Substitutions in a minibinder against anthrax adenylate cyclase

Target, the ATLF-like domain of calmodulin-sensitive adenylate cyclase from Bacillus anthracis: KDSINNLVKTEFTNETLDKIQQTQDLLKKIPKDVLEIYSELGGEIYFTDIDLVEHKELQDLSEEEKNSMNSRGEKVPFASRFVFEKKRETPKLIINIKDYAINSEQSKEVYYEIGKGISLDIISKDKSLDPEFLNLIKSLSDDSDSSDLLFSQKFKEKLELNNKSIDINFIKENLTEFQHAFSLAFSYYFAPDHRTVLELYAPDMFEYMNKLEK

Starting binder, 91 residues: SSEMREEVKKLTRDLLDAIRERFPGVNPEVRAFLDGIRARVDVLEIKDSIDLLEELYDLAEEKGSSSAFVLLILMAIKRVSREYGKVLAAE

Computed backbone of the complex, before any changes:
Amino acid sequence: KDSINNLVKTEFTNETLDKIQQTQDLLKKIPKDVLEIYSELGGEIYFTDIDLVEHKELQDLSEEEKNSMNSRGEKVPFASRFVFEKKRETPKLIINIKDYAINSEQSKEVYYEIGKGISLDIISKDKSLDPEFLNLIKSLSDDSDSSDLLFSQKFKEKLELNNKSIDINFIKENLTEFQHAFSLAFSYYFAPDHRTVLELYAPDMFEYMNKLEK
Amino acid sequence: SSEMREEVKKLTRDLLDAIRERFPGVNPEVRAFLDGIRARVDVLEIKDSIDLLEELYDLAEEKGSSSAFVLLILMAIKRVSREYGKVLAAE
Repeated sequence: KDSINNLVKTEFTNETLDKIQQTQDLLKKIPKDVLEIYSELGGEIYFTDIDLVEHKELQDLSEEEKNSMNSRGEKVPFASRFVFEKKRETPKLIINIKDYAINSEQSKEVYYEIGKGISLDIISKDKSLDPEFLNLIKSLSDDSDSSDLLFSQKFKEKLELNNKSIDINFIKENLTEFQHAFSLAFSYYFAPDHRTVLELYAPDMFEYMNKLEK
Repeated sequence: SSEMREEVKKLTRDLLDAIRERFPGVNPEVRAFLDGIRARVDVLEIKDSIDLLEELYDLAEEKGSSSAFVLLILMAIKRVSREYGKVLAAE
């Protein structure tokens, strides 16, 4: 609880404390050891009332990122980035409190961004993938349901063009796709009602997340 | 083949039944639309069933259905479409 309080920062008045508290409650569902990875990286979660496209820390966002929409056509209130500090990348999740709504989609998105922040520390160090995770990705690529759930269409096409061969160059060129698969699975595992979907459609990834939770 | 098409229809029925069972308390309009598809799967062309599943997805989103429910509809669309593609390739 106290370590969770240290992760969440705010740049605004206290009129939004209920939303901050609810986010802290979401973090409580993550095992302490897993959440500590985010904390030890120097990771933070910031709530701001500044429009994300105008936020000083987000000025290098692409046009696509600035105009992101969720499946309901609503503006996405999240932006995350890695900031280089203390000789390592530190994750920072920035949330526009005006656009943030407490619902199952927002809960899933919080878990996704936390997963993204810790992904390289868990699945690799120095940008080379852990062999267990690499084998998992290969297994997922051979299962249509798993790849439909966890891989972007673009990534599925790249894997097919490469005969599902994953070498060091492919990893380097597609590292964000490996992070995405991890982050999606992390979000489905912890978000309400999504864990069963992960178990049904990507059982090998579900088992990987089970090991991580322990 | 006729057998392959019946397999896709069975898959569609099974997926809709599973979604219905897992989320019995969804918006009544969404539930009625889902039930309408389920009742007609056996007599619809598979392409039309896929189109209706896509309409169900849009309706579920419009009515604010849970993210997990919407995800299950999306996965059903992807799986039925993939199996239908196999049928078309074999013909």

The target site combines a hydrophobic patch (Leu149, Tyr188, Val197, Leu200, Tyr201) with acidic residues (Asp145, Asp148, Asp193, Glu199). The starting binder meets it mainly through helix 4. All structures and outcomes here are computed predictions, and none comes from an experiment. Each variant is made from and compared with the reference, the best design so far.

Problem: Are Y57T and M75K together predicted to help or hurt?

Solution: They hurt badly, and no reliable bound structure emerges. In the reference, binder Tyr57 only grazes target Ser71, while Met75 in helix 4 rests against target Asp148, Leu149 and Tyr201. A charge in that partly hydrophobic setting is a plausible cause, though the two substitutions are not separated.

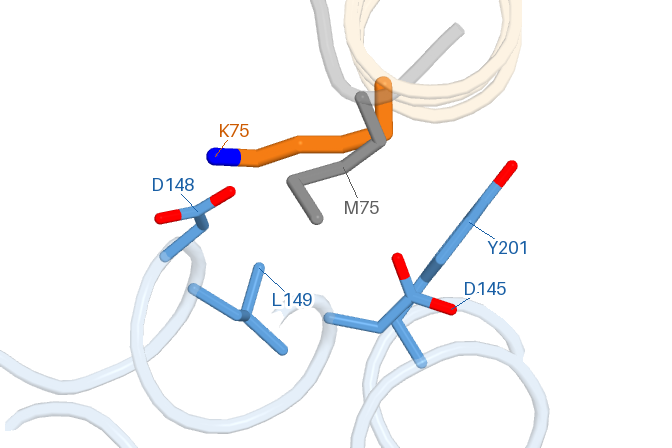
M75K beside target Asp145, Asp148, Leu149 and Tyr201, with the old side chain gray, the new one orange and target residues blue. In every panel, a dashed line is a polar contact in that particular model; the discussion ignores those that don't recur across predictions.

Problem: Hypothetically, would L15M with F23R make binding worse or better?

Solution: Slightly better, by prediction. In binder helix 1, Met15 packs against target Tyr201, which Leu15 hardly reaches. Binder loop residue 23 loses its contact with target Asp193. The longer reach of methionine may outweigh that loss. This variant becomes the reference.

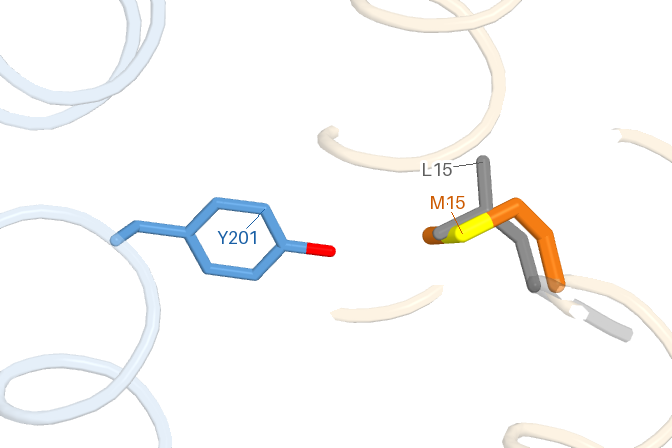
L15M beside target Tyr201.

Problem: Does predicted binding get worse or better with M15L and L34M?

Solution: Better, most likely. The restored binder Leu15 now contacts target Tyr201, while residue 34 in helix 2 has no lasting target contact before or after. Binder Ala18 gains packing with target Leu200, and Arg22 with target Thr196 and Leu200, although binder Lys78 loses a hydrogen bond to the backbone of target Asp148. Met34 may act indirectly by changing how helix 1 sits. Both substitutions are carried forward.

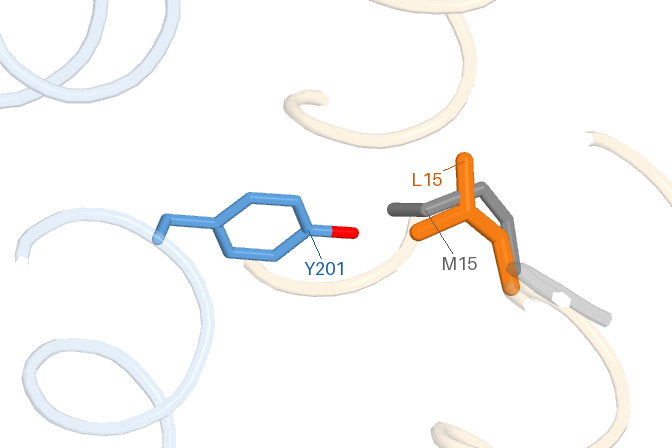
M15L beside target Tyr201, with the old binder laid onto the new pose.

Problem: Is modelled affinity lower or higher after R23F and L72A?

Solution: Slightly higher. Binder residue 23 trades the salt bridge to target Asp193 that it makes in the reference for packing against target Thr196 and Val197. In helix 4, Ala72 gives up leucine's packing against target Val197 and Tyr201 but keeps the backbone hydrogen bond to Tyr201. Binder Arg22 gains a hydrogen bond to the backbone of target Thr196 and a salt bridge to Glu199, suggesting a better seated helix 1. This variant becomes the reference.

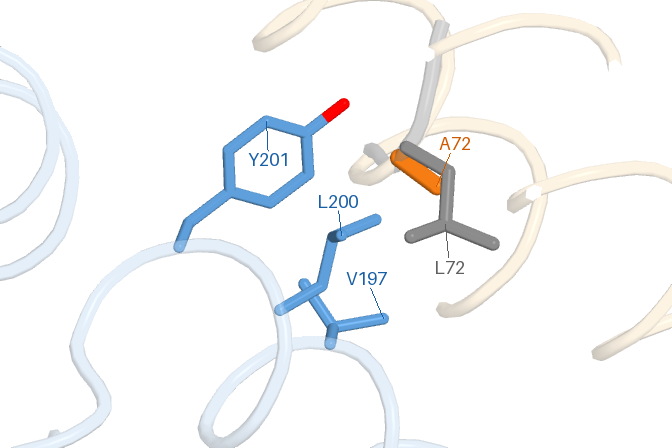
L72A beside target Val197, Leu200 and Tyr201.

Problem: Up, down or flat: how do E21D and S65A affect predicted binding?

Solution: Flat, so the reference stands. Binder residue 21 has no stable target contact in either form. Loop residue 65 loses its backbone hydrogen bond to target Arg72, perhaps offset by a new bond from binder Ser67 to target Glu105.

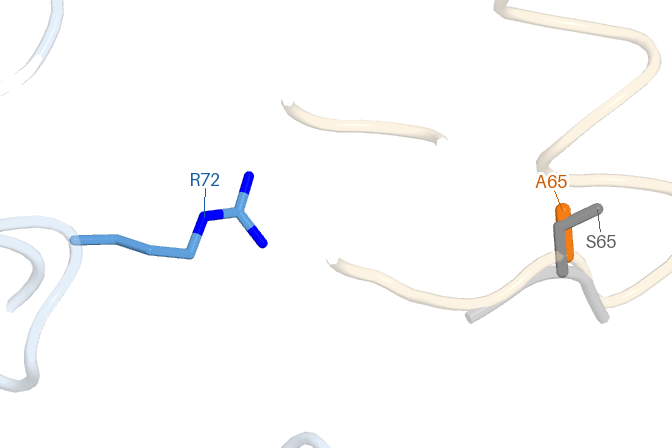
S65A beside target Arg72.

Problem: Is N27E with S65A expected to enhance or reduce affinity?

Solution: It is expected to do neither. Binder loop residue 27 stays out of the interface, and Ala65 here keeps the backbone hydrogen bond to target Arg72, which needs no serine hydroxyl. Binder Ser67 exchanges its bond to target Ser104 for contacts with Glu105. Neither substitution is kept.

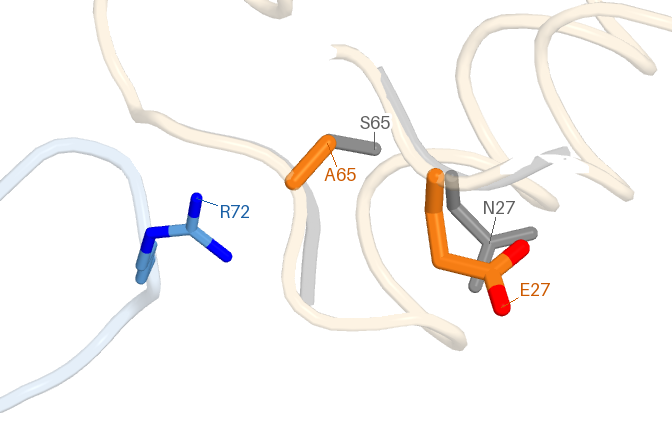
S65A and N27E, with target Arg72.

Problem: Are M34F and M75Q predicted to help or hurt?

Solution: They hurt greatly. Binder residue 34 still has no lasting target contact. Gln75 keeps methionine's packing with target Leu149 and Tyr201 but not with Asp145 and Asp148. Binder Leu15 also leaves target Tyr201, and Arg22 loses its hydrogen bonds to target Thr196. A polar amide may suit this patch poorly, or Phe34 may disturb the binder's fold.

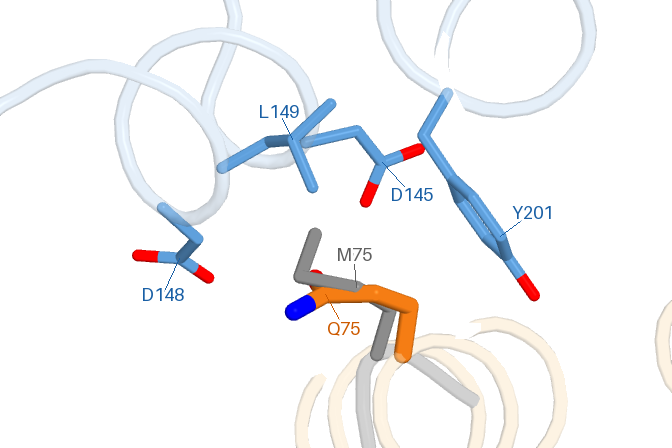
M75Q beside target Asp145, Asp148, Leu149 and Tyr201.

Problem: Hypothetically, would R22Q with A76V make binding worse or better?

Solution: Far worse in the prediction, with no dependable pose. In the reference, binder Arg22 hydrogen-bonds to target Thr196, pairs with Glu199 and lies against Leu200, while binder Ala76 makes a backbone hydrogen bond to target Tyr201. Glutamine lacks arginine's charge and reach, and branched valine may crowd the interface or strain helix 4. Either could be responsible.

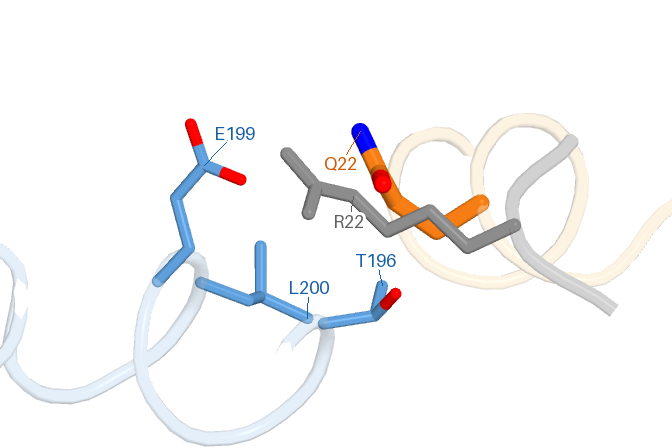
R22Q beside target Thr196, Glu199 and Leu200.

Problem: Does predicted binding get worse or better with S65W and A72M?

Solution: Most likely neither. Binder Met72 keeps the backbone bond to target Tyr201 and adds packing against Thr196, Val197, Leu200 and Tyr201. However, binder Trp65 loses target Arg72, Phe23 loses target Val197, and Ser67 loses its bond to target Ser104. Gains and losses may cancel, and the reference stays.

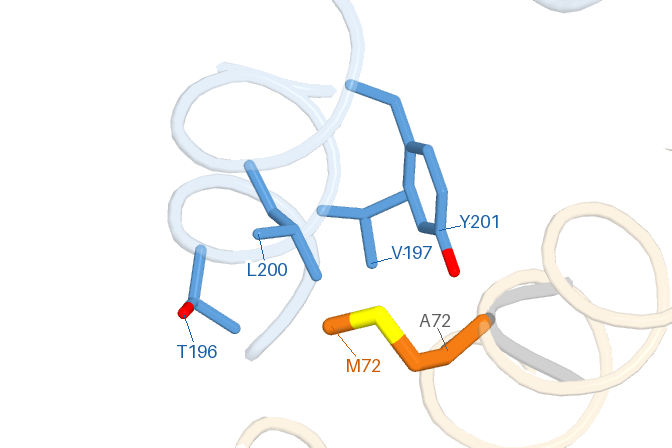
A72M beside target Thr196, Val197, Leu200 and Tyr201.

Problem: Is modelled affinity lower or higher after M34L and L74M?

Solution: Essentially the same, and the pair is not kept. Neither binder position holds a target contact before or after, and binder Ser67 loses its bond to target Ser104. Methionine at 34 thus seems dispensable, at least alongside Met74.

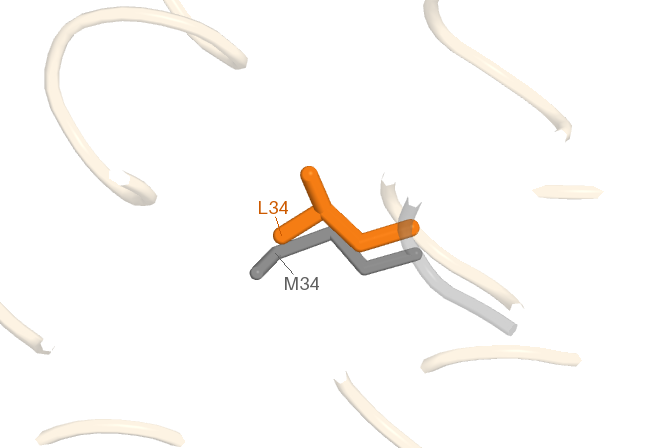
M34L, with no target residue near enough to draw.

Problem: Up, down or flat: how do R22L and R79H affect predicted binding?

Solution: Sharply down. Binder Leu22 still touches target Thr196 and Leu200 but cannot supply arginine's hydrogen bonds or its salt bridge to Glu199. In helix 4, His79 replaces a salt bridge to target Asp145 with a hydrogen bond. Losing charge pairing at both places probably explains the drop.

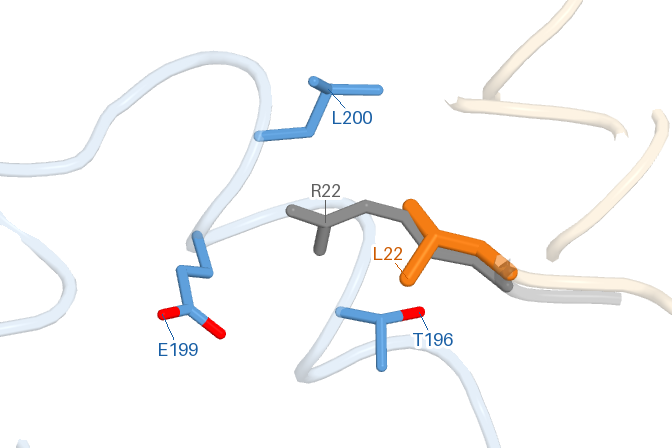
R22L beside target Thr196, Glu199 and Leu200.

Problem: Is R22K with S65A expected to enhance or reduce affinity?

Solution: It is expected to reduce it. Binder Lys22 keeps the salt bridge to target Glu199 and touches Thr196, but the hydrogen bonds to Thr196 and the packing with Leu200 disappear. Binder Ala65 loses target Arg72. Since S65A is tolerated in earlier variants, lysine is the likelier cause, suggesting that charge alone is not enough.

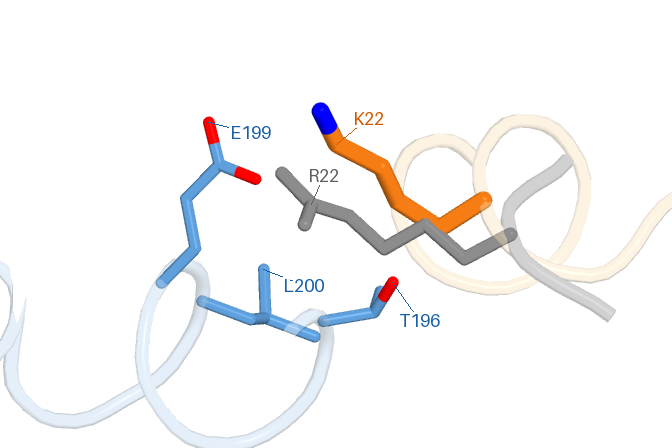
R22K beside target Thr196, Glu199 and Leu200.

Problem: Are I19L and R79H predicted to help or hurt?

Solution: They hurt. Binder Ile19 in helix 1 just brushes target Leu200 and Tyr201, and Leu19 brushes only the latter. Binder His79, shorter than arginine and mostly uncharged, again forfeits the salt bridge to target Asp145. That may be the main cost, though binder Arg22 also loses its bond to the backbone of target Thr196.

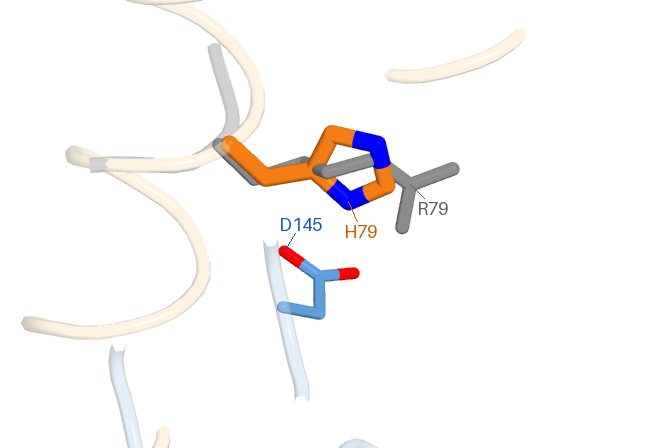
R79H beside target Asp145.

Problem: Hypothetically, would V26I with S65A make binding worse or better?

Solution: Neither, by prediction. Binder loop residue 26 makes no lasting target contact in either form, and the bond from residue 65 to target Arg72 fades to a faint touch. That bond again appears to matter little, and the reference is unchanged.

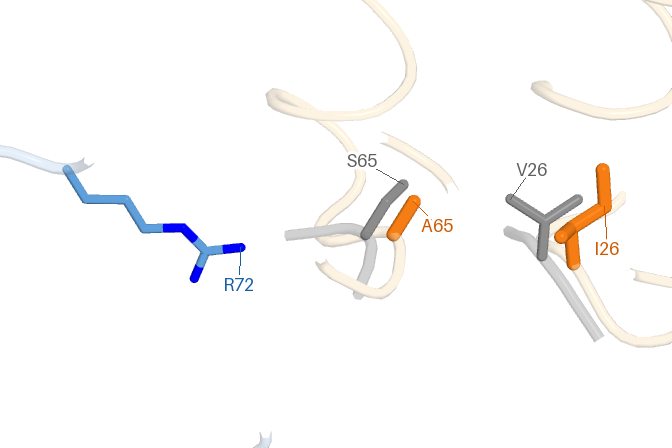
S65A and V26I, with target Arg72.

Problem: Does predicted binding get worse or better with M4A and A72L?

Solution: Much worse, most likely. Binder residue 4 stays outside the interface. Leu72 contacts target Val197 but loses the backbone bond to Tyr201, while binder Leu15 leaves target Tyr201 and Arg22 loses its links to target Glu199 and the Thr196 backbone. Flexible methionine is tolerated at 72, so leucine's branched shape may be what unsettles helix 1. Ala4 could also weaken the fold.

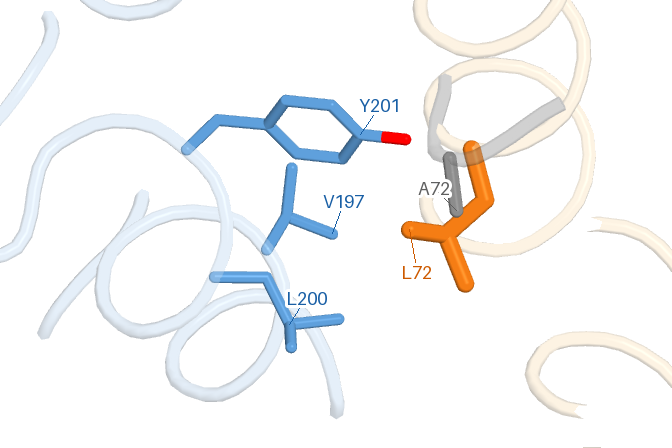
A72L beside target Val197, Leu200 and Tyr201.

Problem: Is modelled affinity lower or higher after R22W and M75I?

Solution: Far lower, with no trustworthy pose to show why. Tryptophan cannot reproduce the salt bridge from binder Arg22 to target Glu199, and branched isoleucine may fit poorly where binder Met75 meets target Leu149 and Tyr201.

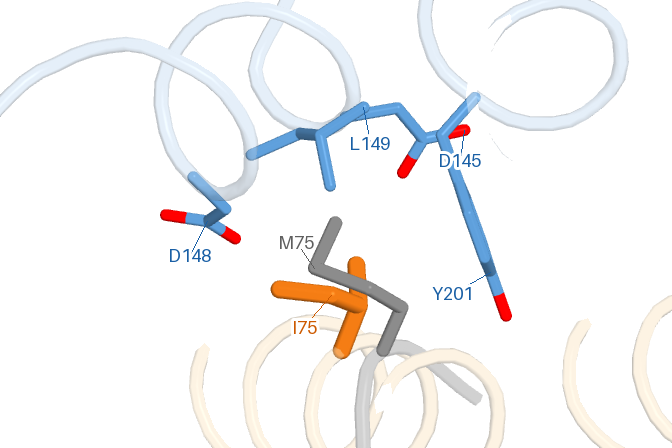
M75I beside target Asp145, Asp148, Leu149 and Tyr201.

The best design is the reference established by R23F and L72A. Because positions 15 and 23 revert, it differs from the start only by L34M and L72A, yet it is predicted to bind far better, with a confidently modelled interface.

Final binder: SSEMREEVKKLTRDLLDAIRERFPGVNPEVRAFMDGIRARVDVLEIKDSIDLLEELYDLAEEKGSSSAFVLAILMAIKRVSREYGKVLAAE

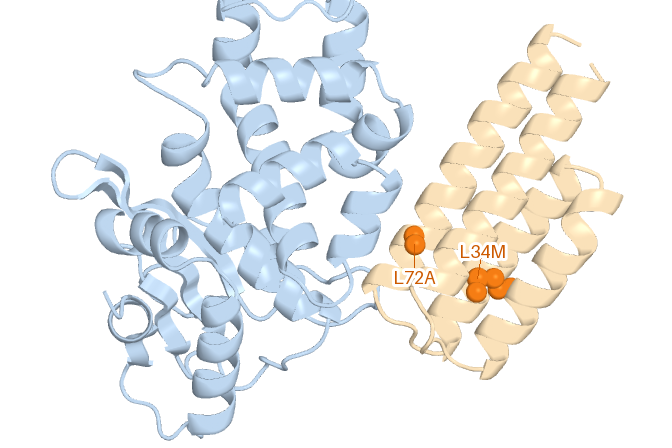
The final complex, with the target pale blue, the binder pale orange and the side chains that differ from the start as orange spheres.

The predictions favor a binder whose helix 4 lays Leu71 and Met75 on the target's hydrophobic patch and pairs Arg79 and Arg82 with the acidic edge at target Asp145 and Asp148. Binder Ser67 and Ala68 hydrogen-bond to target His194, though these two, like Leu71 and Arg82, are never varied. Alanine suits binder position 72, where methionine is also tolerated. From helix 1 and the following loop, the predictions favor Arg22, which combines charge, hydrogen bonding and packing at target Thr196, Glu199 and Leu200, supported by hydrophobic side chains at binder positions 15 and 23.

They disfavor variants that replace binder Arg22 or Arg79, put lysine, glutamine or isoleucine at 75, or carry leucine at 72 or valine at 76, while position 65 is permissive. Because every variant pairs two substitutions, these preferences are inferences, firmest where the pattern repeats, at binder positions 22, 75 and 79.